Engineer: What surface does this 86-residue minibinder cover on its target, a histidine kinase-like protein from Murinocardiopsis flavida?

Target: MSGVGTGRLVAVSEFWRCPGDPTQCPGLRHRTRTALHAFAHVVDDAELVISELFGNACRHTRSGQGGTVAVSISALRTGFVVLTVTDDGPLTDPATGRPRVPRLADPAPLAIGHRGLRLVADVCDLWGCSRTDEGGHAVWAAFESPLYRPFAALSA

Starting binder: MDEEAKKAYEFVQKKKKKVKDPIKDPLLTILLRLIERTAAAGLEKDKEKANEIYKDIVEAAEKIVNDEFEDDDEIFDEIDNIVEKI

The two are predicted to dock like this:
């Protein structure tokens, strides 16, 4: 009762690959909720973030043009949760053959539209992106451990 | 941040720049965040303990980059142990 936070969590590691088709989203939301059912502090937000990242991959990358989207969930026993959505990469500029996004060092325009970026920033503690060896992009969102109190924590 | 925290942070950040693995990248970013939180705690509590935690974080970052763990559970446990020390 007087101890820190909830009872001991069990680590989760899940990986799924599915077609880059928006009709897959309800299934992904269900699988996310099932995988993170014990992580009550983030499960609702994680489902929302997965839905947004998956939707962006479908709309703005080659994943939505006959490709696939990979989804990874890593949840640690202290309550850290990392969600990663990997797509097949941005559409190419037909004139140059290069990715249409301006720079990979500018994560805002890569896989997330303006509204999607605001959602991720509003609900998760950390996020970023990285390029894969196959030319795809991974966008990830992380939720910090509830054992990890912010500096402006409760006055008690 | 003090000098020890900055050294650890720059080390992990340099390693992170070389990584293109979508699983390793967020884990290294979590380690960077743990350095920041440790530095803040060290200013208020125990600087010597903070320096020990920086060493643990640097070691974890090296293991992640070099694939020096048997499975995901091993590196998750290492990160979790660090979190519990802060």
């Amino acid at each position: 009762m007087s101890g820190v936070g909830t009872g001991r969590l069990v680590a989760v590691s899940e990986f799924w690959r599915c077609p880059g088709d928006p009709t897959q989203c309800p299934g992904l939301r269900h699988r996310t909720r099932t995988a993170l059912h014990a992580f009550a502090h983030v499960v609702d937000d994680a489902e929302l973030v997965i839905s947004e990242l998956f939707g962006n991959a479908c709309r703005h990358t080659r994943s939505g043009q006959g490709g696939t989207v990979a989804v990874s969930i890593s949840a640690l026993r202290t309550g850290f949760v990392v969600l990663t959505v990997t797509d097949d990469g941005p559409l190419t500029d037909p004139a140059t053959g290069r990715p249409r996004v301006p720079r990979l060092a500018d994560p805002a325009p890569l896989a997330i539209g303006h509204r999607g970026l605001r959602l991720v920033a509003d609900v998760c503690d950390l996020w970023g992106c990285s390029r894969t060896d196959e030319g795809g992009h991974a966008v990830w969102a992380a939720f910090e451990s509830p054992l990890y109190r912010p500096f402006a924590a409760l006055s008690a | 941040m003090d000098e020890e925290a900055k050294k650890a942070y720059e080390f992990v950040q340099k390693k992170k720049k070389k990584v293109k693995d979508p699983i390793k990248d967020p884990l290294l970013t979590i380690l960077l965040r743990l350095i920041e939180r440790t530095a803040a705690a060290g200013l208020e509590k125990d600087k010597e303990k903070a320096n020990e935690i920086y060493k643990d974080i640097v070691e974890a970052a090296e293991k992640i980059v070099n694939d020096e763990f048997e499975d995901d559970d091993e590196i998750f446990d290492e990160i979790d142990n660090i979190v519990e020390k802060i």

Analyst: It covers a face of β-strands and neighbouring loops, mainly with its second and fourth helices. Target Leu76, Phe80, Val82, Leu126 and Trp140 offer hydrophobic surface, while target Arg77 and Glu144 offer charges. All structures and outcomes here are computed, not measured.

Engineer: Binder Asp80 forms a salt bridge with target Arg77 and hydrogen-bonds to target Arg77 and Thr78, while binder Ile86 rests on target Tyr148. Would Asp80→Asn/Ile86→Trp mature affinity?

Analyst: No, it sharply erodes predicted affinity, and no reliable binding pose emerges. Asparagine lacks the charge for that salt bridge, a plausible cause, though the bulky tryptophan could also contribute.

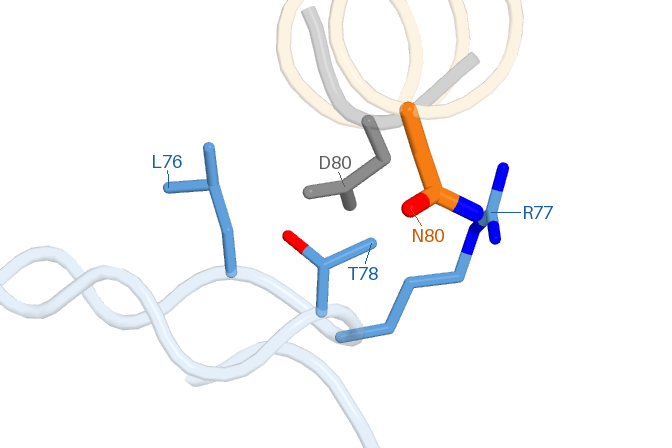
Asp80→Asn is overlaid on the earlier pose, with the old side chain gray, the new one orange, and target Leu76, Arg77 and Thr78 blue. In every panel, a dashed line is a polar contact in that particular model; the discussion ignores those that don't recur across predictions.

Engineer: Binder Pro22 touches target Ala138, binder Leu34 touches target Phe80, and both Leu34 and Ile86 meet target Tyr148. Would Pro22→Thr/Leu34→Ile/Ile86→Met give me a better binder?

Analyst: No, a far worse one is predicted, with uncertain placement. Losing proline may loosen its loop, and β-branched isoleucine may fit the helix less well, but the effects cannot be separated.

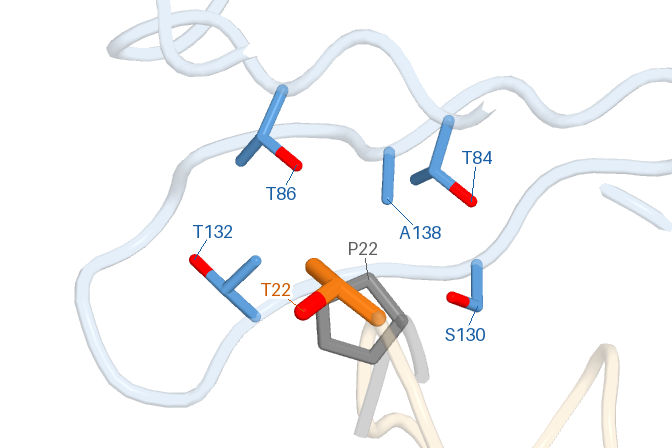
Pro22→Thr is shown with target Ser130, Thr132 and Ala138.

Engineer: Binder Leu27, in the second helix, has no lasting target contact. Is Leu27→Tyr beneficial, detrimental or neutral?

Analyst: Strongly detrimental in the prediction. The binder has no dependable pose, so contacts offer no explanation. Perhaps the larger ring fits poorly in these surroundings.

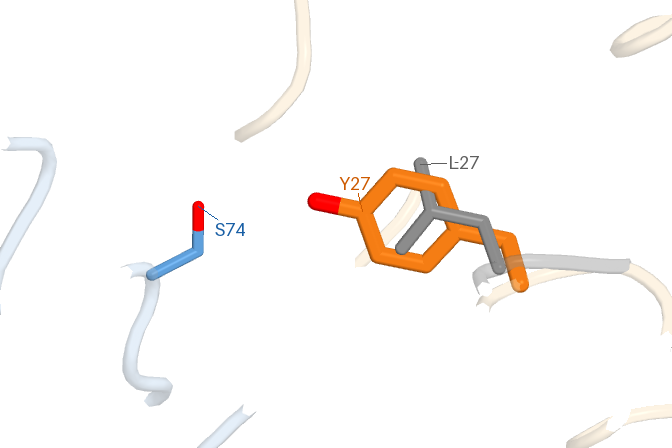
Leu27→Tyr is shown with target Ser74.

Engineer: Binder loop residue Asp21 grazes target Ser130, and Phe76, in the binder's fourth helix, lies against target Ser74 and Leu76. What happens to binding with Asp21→Arg/Phe76→Leu?

Analyst: Predicted binding decreases steeply, leaving no convincing pose. Leucine may cover the strand less well than a flat ring, although the charge reversal could matter too.

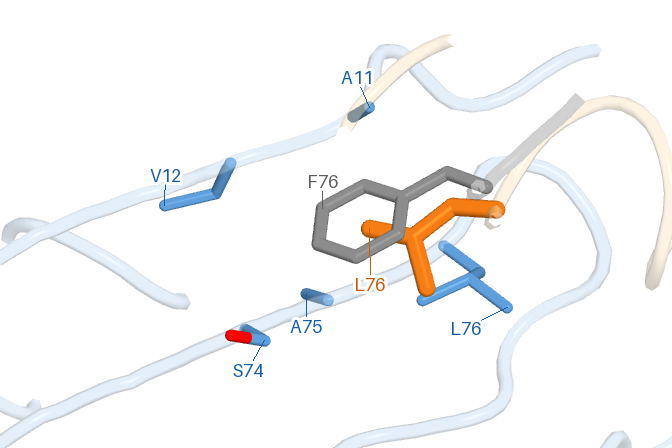
Phe76→Leu is overlaid on the earlier pose beside target Ser74 and Leu76.

Engineer: In the binder's second helix, Arg33 touches target Leu126 and pairs with target Glu144, while Thr38 makes no regular contact. Would Arg33→His/Thr38→Met count as affinity maturation?

Analyst: No, modelled affinity erodes badly, and the docking becomes uncertain. Histidine is shorter and mostly neutral, so it probably loses the salt bridge; methionine's share is unknown.

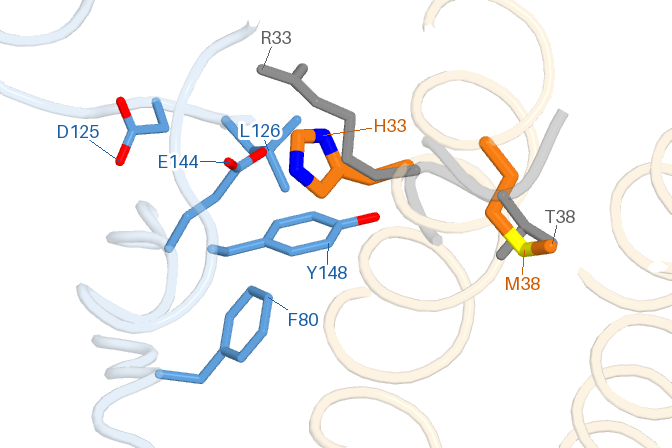
Arg33→His/Thr38→Met is overlaid on the earlier pose near target Leu126, Glu144 and Tyr148.

Engineer: Binder Asp2, in the opening loop, and Asp73, in its fourth helix, both lack persistent target contacts. Would ordering Asp2→Ser/Asp73→Glu get me a better binder?

Analyst: Yes, a better predicted binder, which becomes the best design so far. Neither new residue engages the target consistently, but binder Pro22, Arg37 and Phe76 gain contacts with target Thr132, Phe151 and Ser13, respectively. The benefit looks indirect. Glutamate favors helices more than aspartate, but neither substitution can be credited alone.

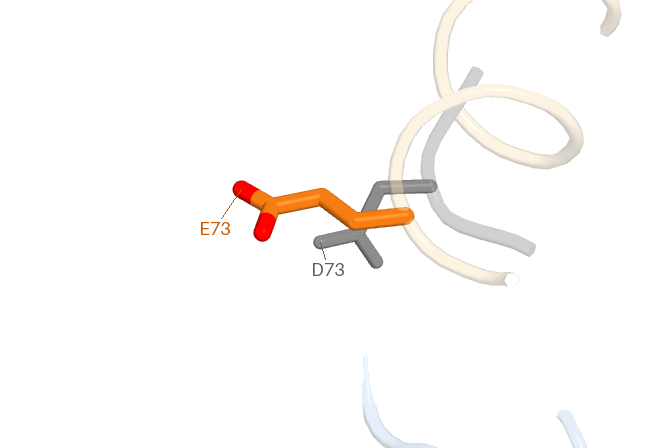
Asp73→Glu is shown with no target residue near enough to draw.

Engineer: In that design, binder Leu34 touches target Phe80, and binder Glu84 pairs with target Arg77 and touches target Thr78. Which label fits Leu34→Tyr/Glu84→Asp: beneficial, detrimental or neutral?

Analyst: Detrimental, as computed. The binder sits differently, with its Tyr34 hydrogen-bonding to the backbone of target Pro150 and touching target Ala153 and Leu154. Binder Asp84 holds no stable contact, perhaps because it is shorter. New contacts do not necessarily repay lost ones.

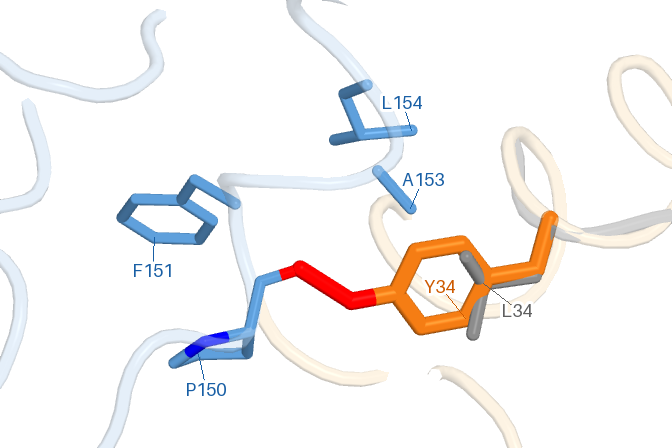
Leu34→Tyr is shown near target Pro150, Ala153 and Leu154, with the old binder overlaid on the new pose.

Engineer: Binder Arg37 pairs with target Glu144 and contacts target Tyr148 and Phe151, while binder Asp80 grips the target's Arg77–Thr78 loop. If I introduce Arg37→Val/Asp80→Leu, what happens?

Analyst: Expected binding decreases greatly, without a trustworthy pose. Hydrophobic side chains can replace neither the salt bridges nor the hydrogen bonds, so both helices probably lose an anchor.

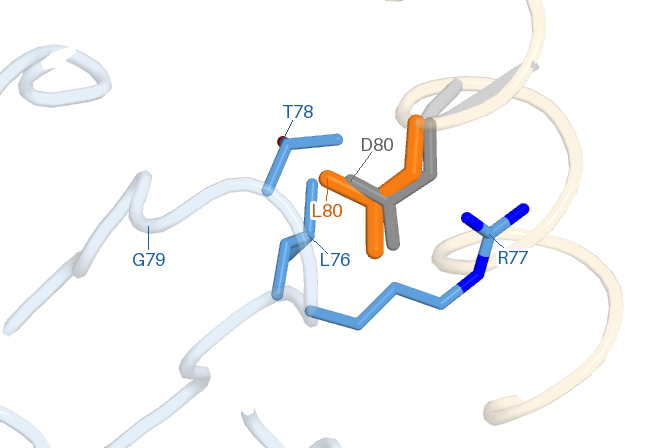
Asp80→Leu is overlaid on the earlier pose beside target Leu76, Arg77 and Thr78.

Engineer: Binder Ile30, in the second helix, leans on target Phe80. Is Ile30→Phe an affinity-maturing substitution?

Analyst: Yes, it matures predicted affinity and joins the best design so far. Binder Phe30 still meets target Phe80, and a larger aromatic face plausibly suits that hydrophobic patch. The gain comes even though binder Phe76 loses target Ser13 and binder Val83 loses target Phe80.

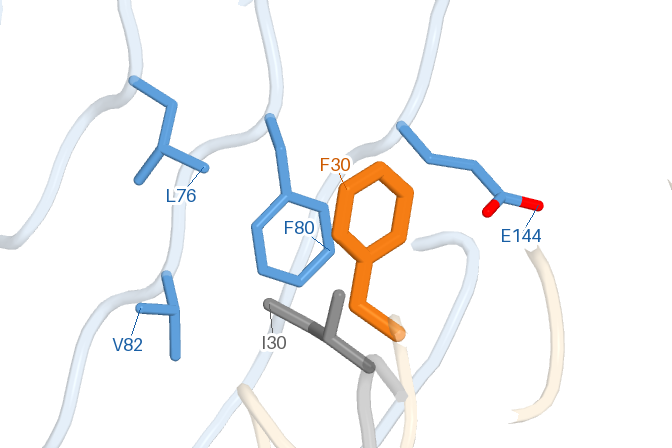
Ile30→Phe is shown with target Leu76, Phe80, Val82 and Glu144.

Engineer: Binder Phe76 still lies against target Ser74 and Leu76. Would Phe76→Met give me a better binder than I have now?

Analyst: No, the prediction is a much worse binder, with no settled pose. This substitution stands alone, suggesting that a flexible hydrophobic chain cannot replace the rigid ring on this strand.

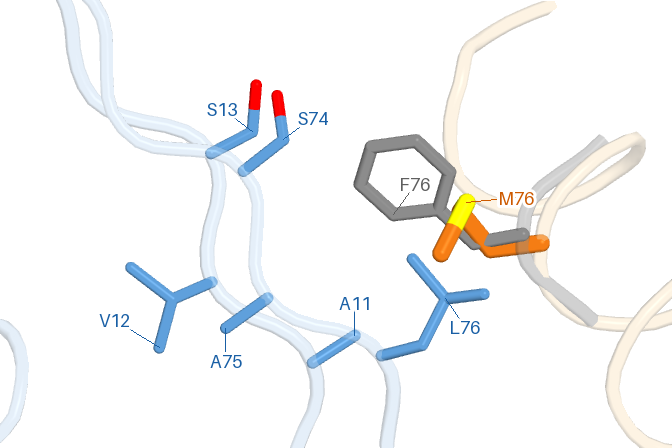
Phe76→Met is overlaid on the earlier pose beside target Ser74 and Leu76.

Engineer: Binder loop residue Ile23 only brushes target Ser72 and Thr84. Changing it along with that same ring, how would you label Ile23→Leu/Phe76→Met?

Analyst: Severely detrimental to modelled binding, and the placement is unreliable. Methionine alone already does such damage, so this says little about leucine.

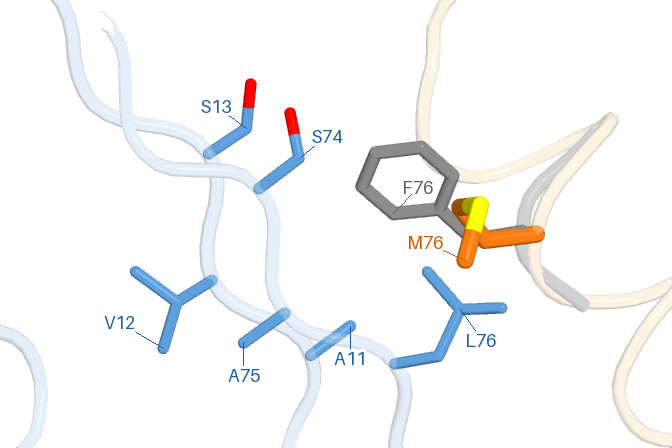
Phe76→Met is overlaid on the earlier pose near target Ala11, Ser13 and Leu76.

Engineer: Binder Asp25 hydrogen-bonds to target Trp140, binder Phe76 covers target Ser74 and Leu76, and binder Glu84 pairs with target Arg77. What does Asp25→Gln/Phe76→Met/Glu84→Leu do to binding?

Analyst: Computed binding falls sharply, and no clear pose remains. Two polar interactions may be lost, but their cost is hidden by the methionine's.

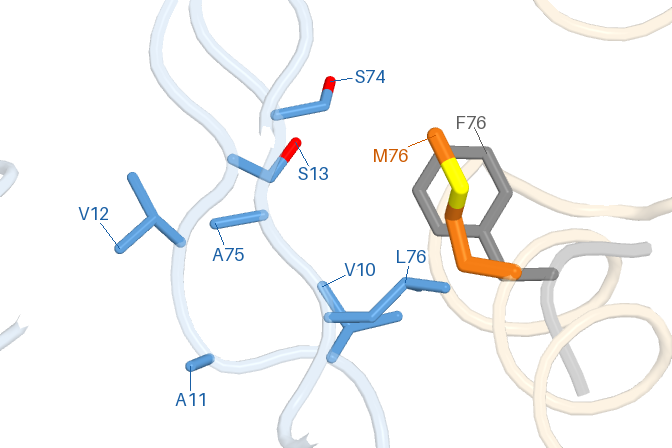
Phe76→Met is shown with target Val10, Ala11, Ser74 and Leu76.

Engineer: Back at binder Ile23, with its faint touch on target Ser72 and Thr84, would Ile23→Glu mature affinity?

Analyst: No, predicted affinity erodes heavily, and the pose is unresolved. Such light contacts hardly explain it. Isoleucine might support the binder's own loop in a way glutamate cannot.

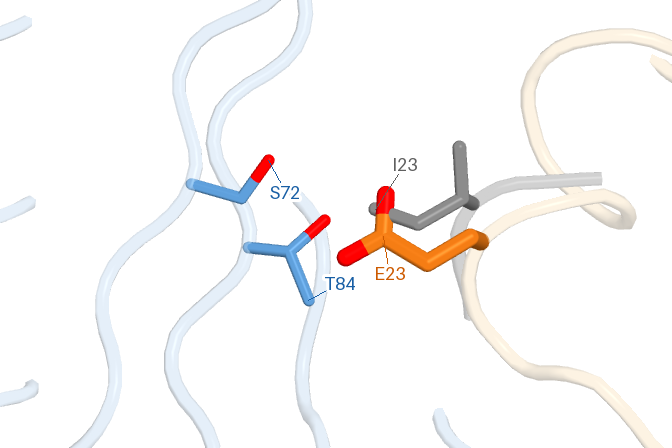
Ile23→Glu is overlaid on the earlier pose beside target Ser72 and Thr84.

Engineer: Binder Ala41, in the second helix, has no sustained contact, binder Phe76 sits on the target strand, and binder Asn81 hydrogen-bonds to target Arg77. Would ordering Ala41→Leu/Phe76→Met/Asn81→Asp improve my binder?

Analyst: No, a far worse binder is expected, with no credible docking. Aspartate could in principle pair with target Arg77, but the accompanying substitutions evidently do not rescue the methionine.

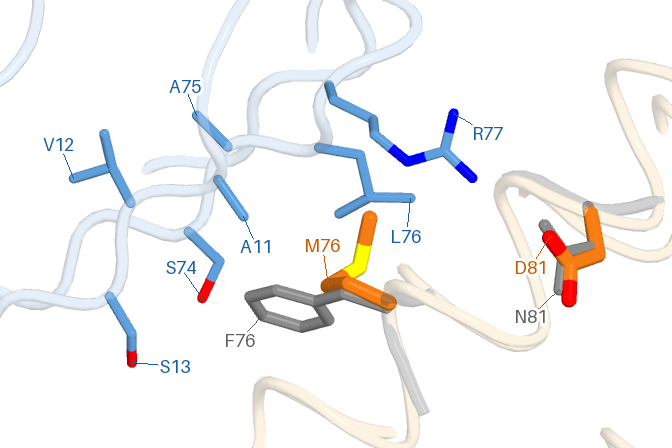
Phe76→Met/Asn81→Asp is overlaid on the earlier pose near target Ser74, Leu76 and Arg77.

Engineer: Binder Thr29, in the second helix, nestles against target Leu126 and Trp140. Is Thr29→Ala beneficial, detrimental or neutral?

Analyst: Highly detrimental in the model, which cannot place the binder securely. Although alanine favors helices, it is probably too small to fill the space against those side chains.

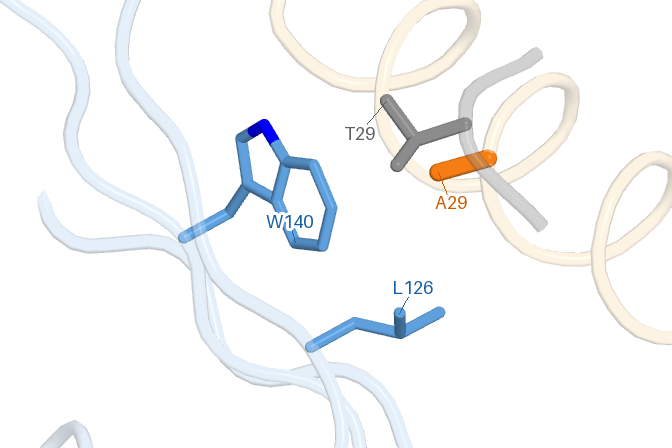
Thr29→Ala is shown with target Leu126 and Trp140.

Engineer: Suppose I introduce Ile23→Ser, where the binder skims target Ser72 and Thr84. What happens to binding?

Analyst: Predicted binding drops a long way, again without a firm pose. Neutral serine fares as glutamate does, suggesting that the loss of hydrophobic bulk matters more than charge.

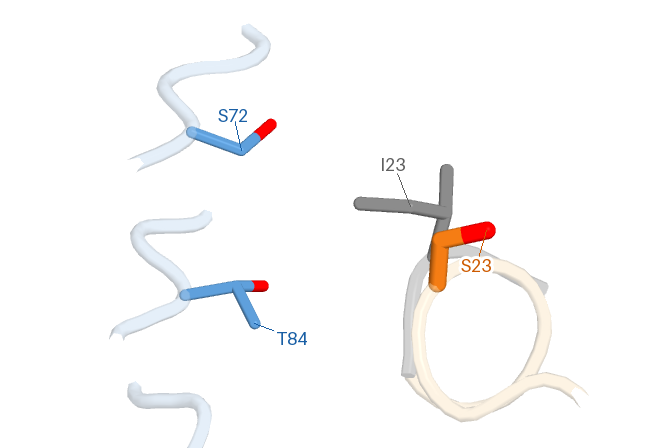
Ile23→Ser is overlaid on the earlier pose beside target Ser72 and Thr84.

Engineer: Binder Leu27 now grazes target Phe80, while Val65, in the binder's third helix, and Asp71, in the following loop, lack regular target contacts. Would Leu27→Tyr/Val65→Ala/Asp71→Ser mature affinity?

Analyst: Yes, it matures modelled affinity, and all three are kept. Binder Tyr27 hydrogen-bonds to target Ser74 and lies against target Phe80, which suits a ring bearing a hydroxyl. Binder Ala65 and Ser71 make no lasting contact, while binder Phe76 gains target Ala11 and Ser13. Tyrosine alone is damaging in the starting design, so its fit probably depends on the accompanying or earlier substitutions; which ones is unresolved.

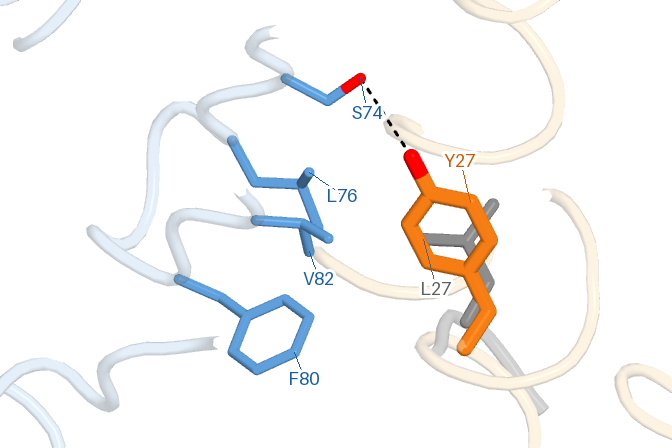
Leu27→Tyr is shown with target Ser74, Leu76, Phe80 and Val82.

Engineer: Which design is best overall?

Analyst: The one carrying Asp2→Ser/Leu27→Tyr/Ile30→Phe/Val65→Ala/Asp71→Ser/Asp73→Glu. It is predicted to bind far better than the start, with a confidently modelled interface.

Its sequence is: MSEEAKKAYEFVQKKKKKVKDPIKDPYLTFLLRLIERTAAAGLEKDKEKANEIYKDIVEAAEKIANDEFESDEEIFDEIDNIVEKI

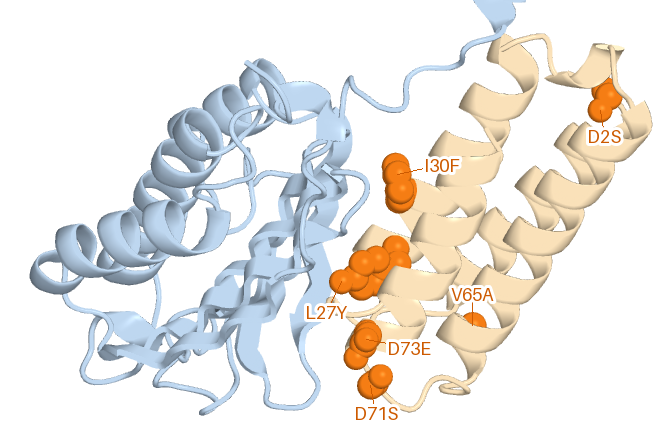
The whole final complex shows the target in pale blue and the binder in pale orange, with side chains that differ from the start as orange spheres.

Engineer: What does this target want from a binder?

Analyst: The predictions favor aromatic rings on its strands: binder Phe30 against target Phe80 and Leu126, binder Phe76 against target Ser74 and Leu76, and, in a suitable background, binder Tyr27 reaching target Ser74. Binder Asp25, Pro26 and Thr29 gather around target Trp140, supplying a hydrogen bond and close packing.

They also favor complementary charges, with binder Arg33 and Arg37 facing target Glu144, and binder Asp80 and Glu84 facing target Arg77, though the evidence there comes from combined substitutions. On the binder, they argue against removing those charges, replacing Phe76 with a nonaromatic chain, shrinking Thr29, or making Ile23 polar, however lightly it touches the target.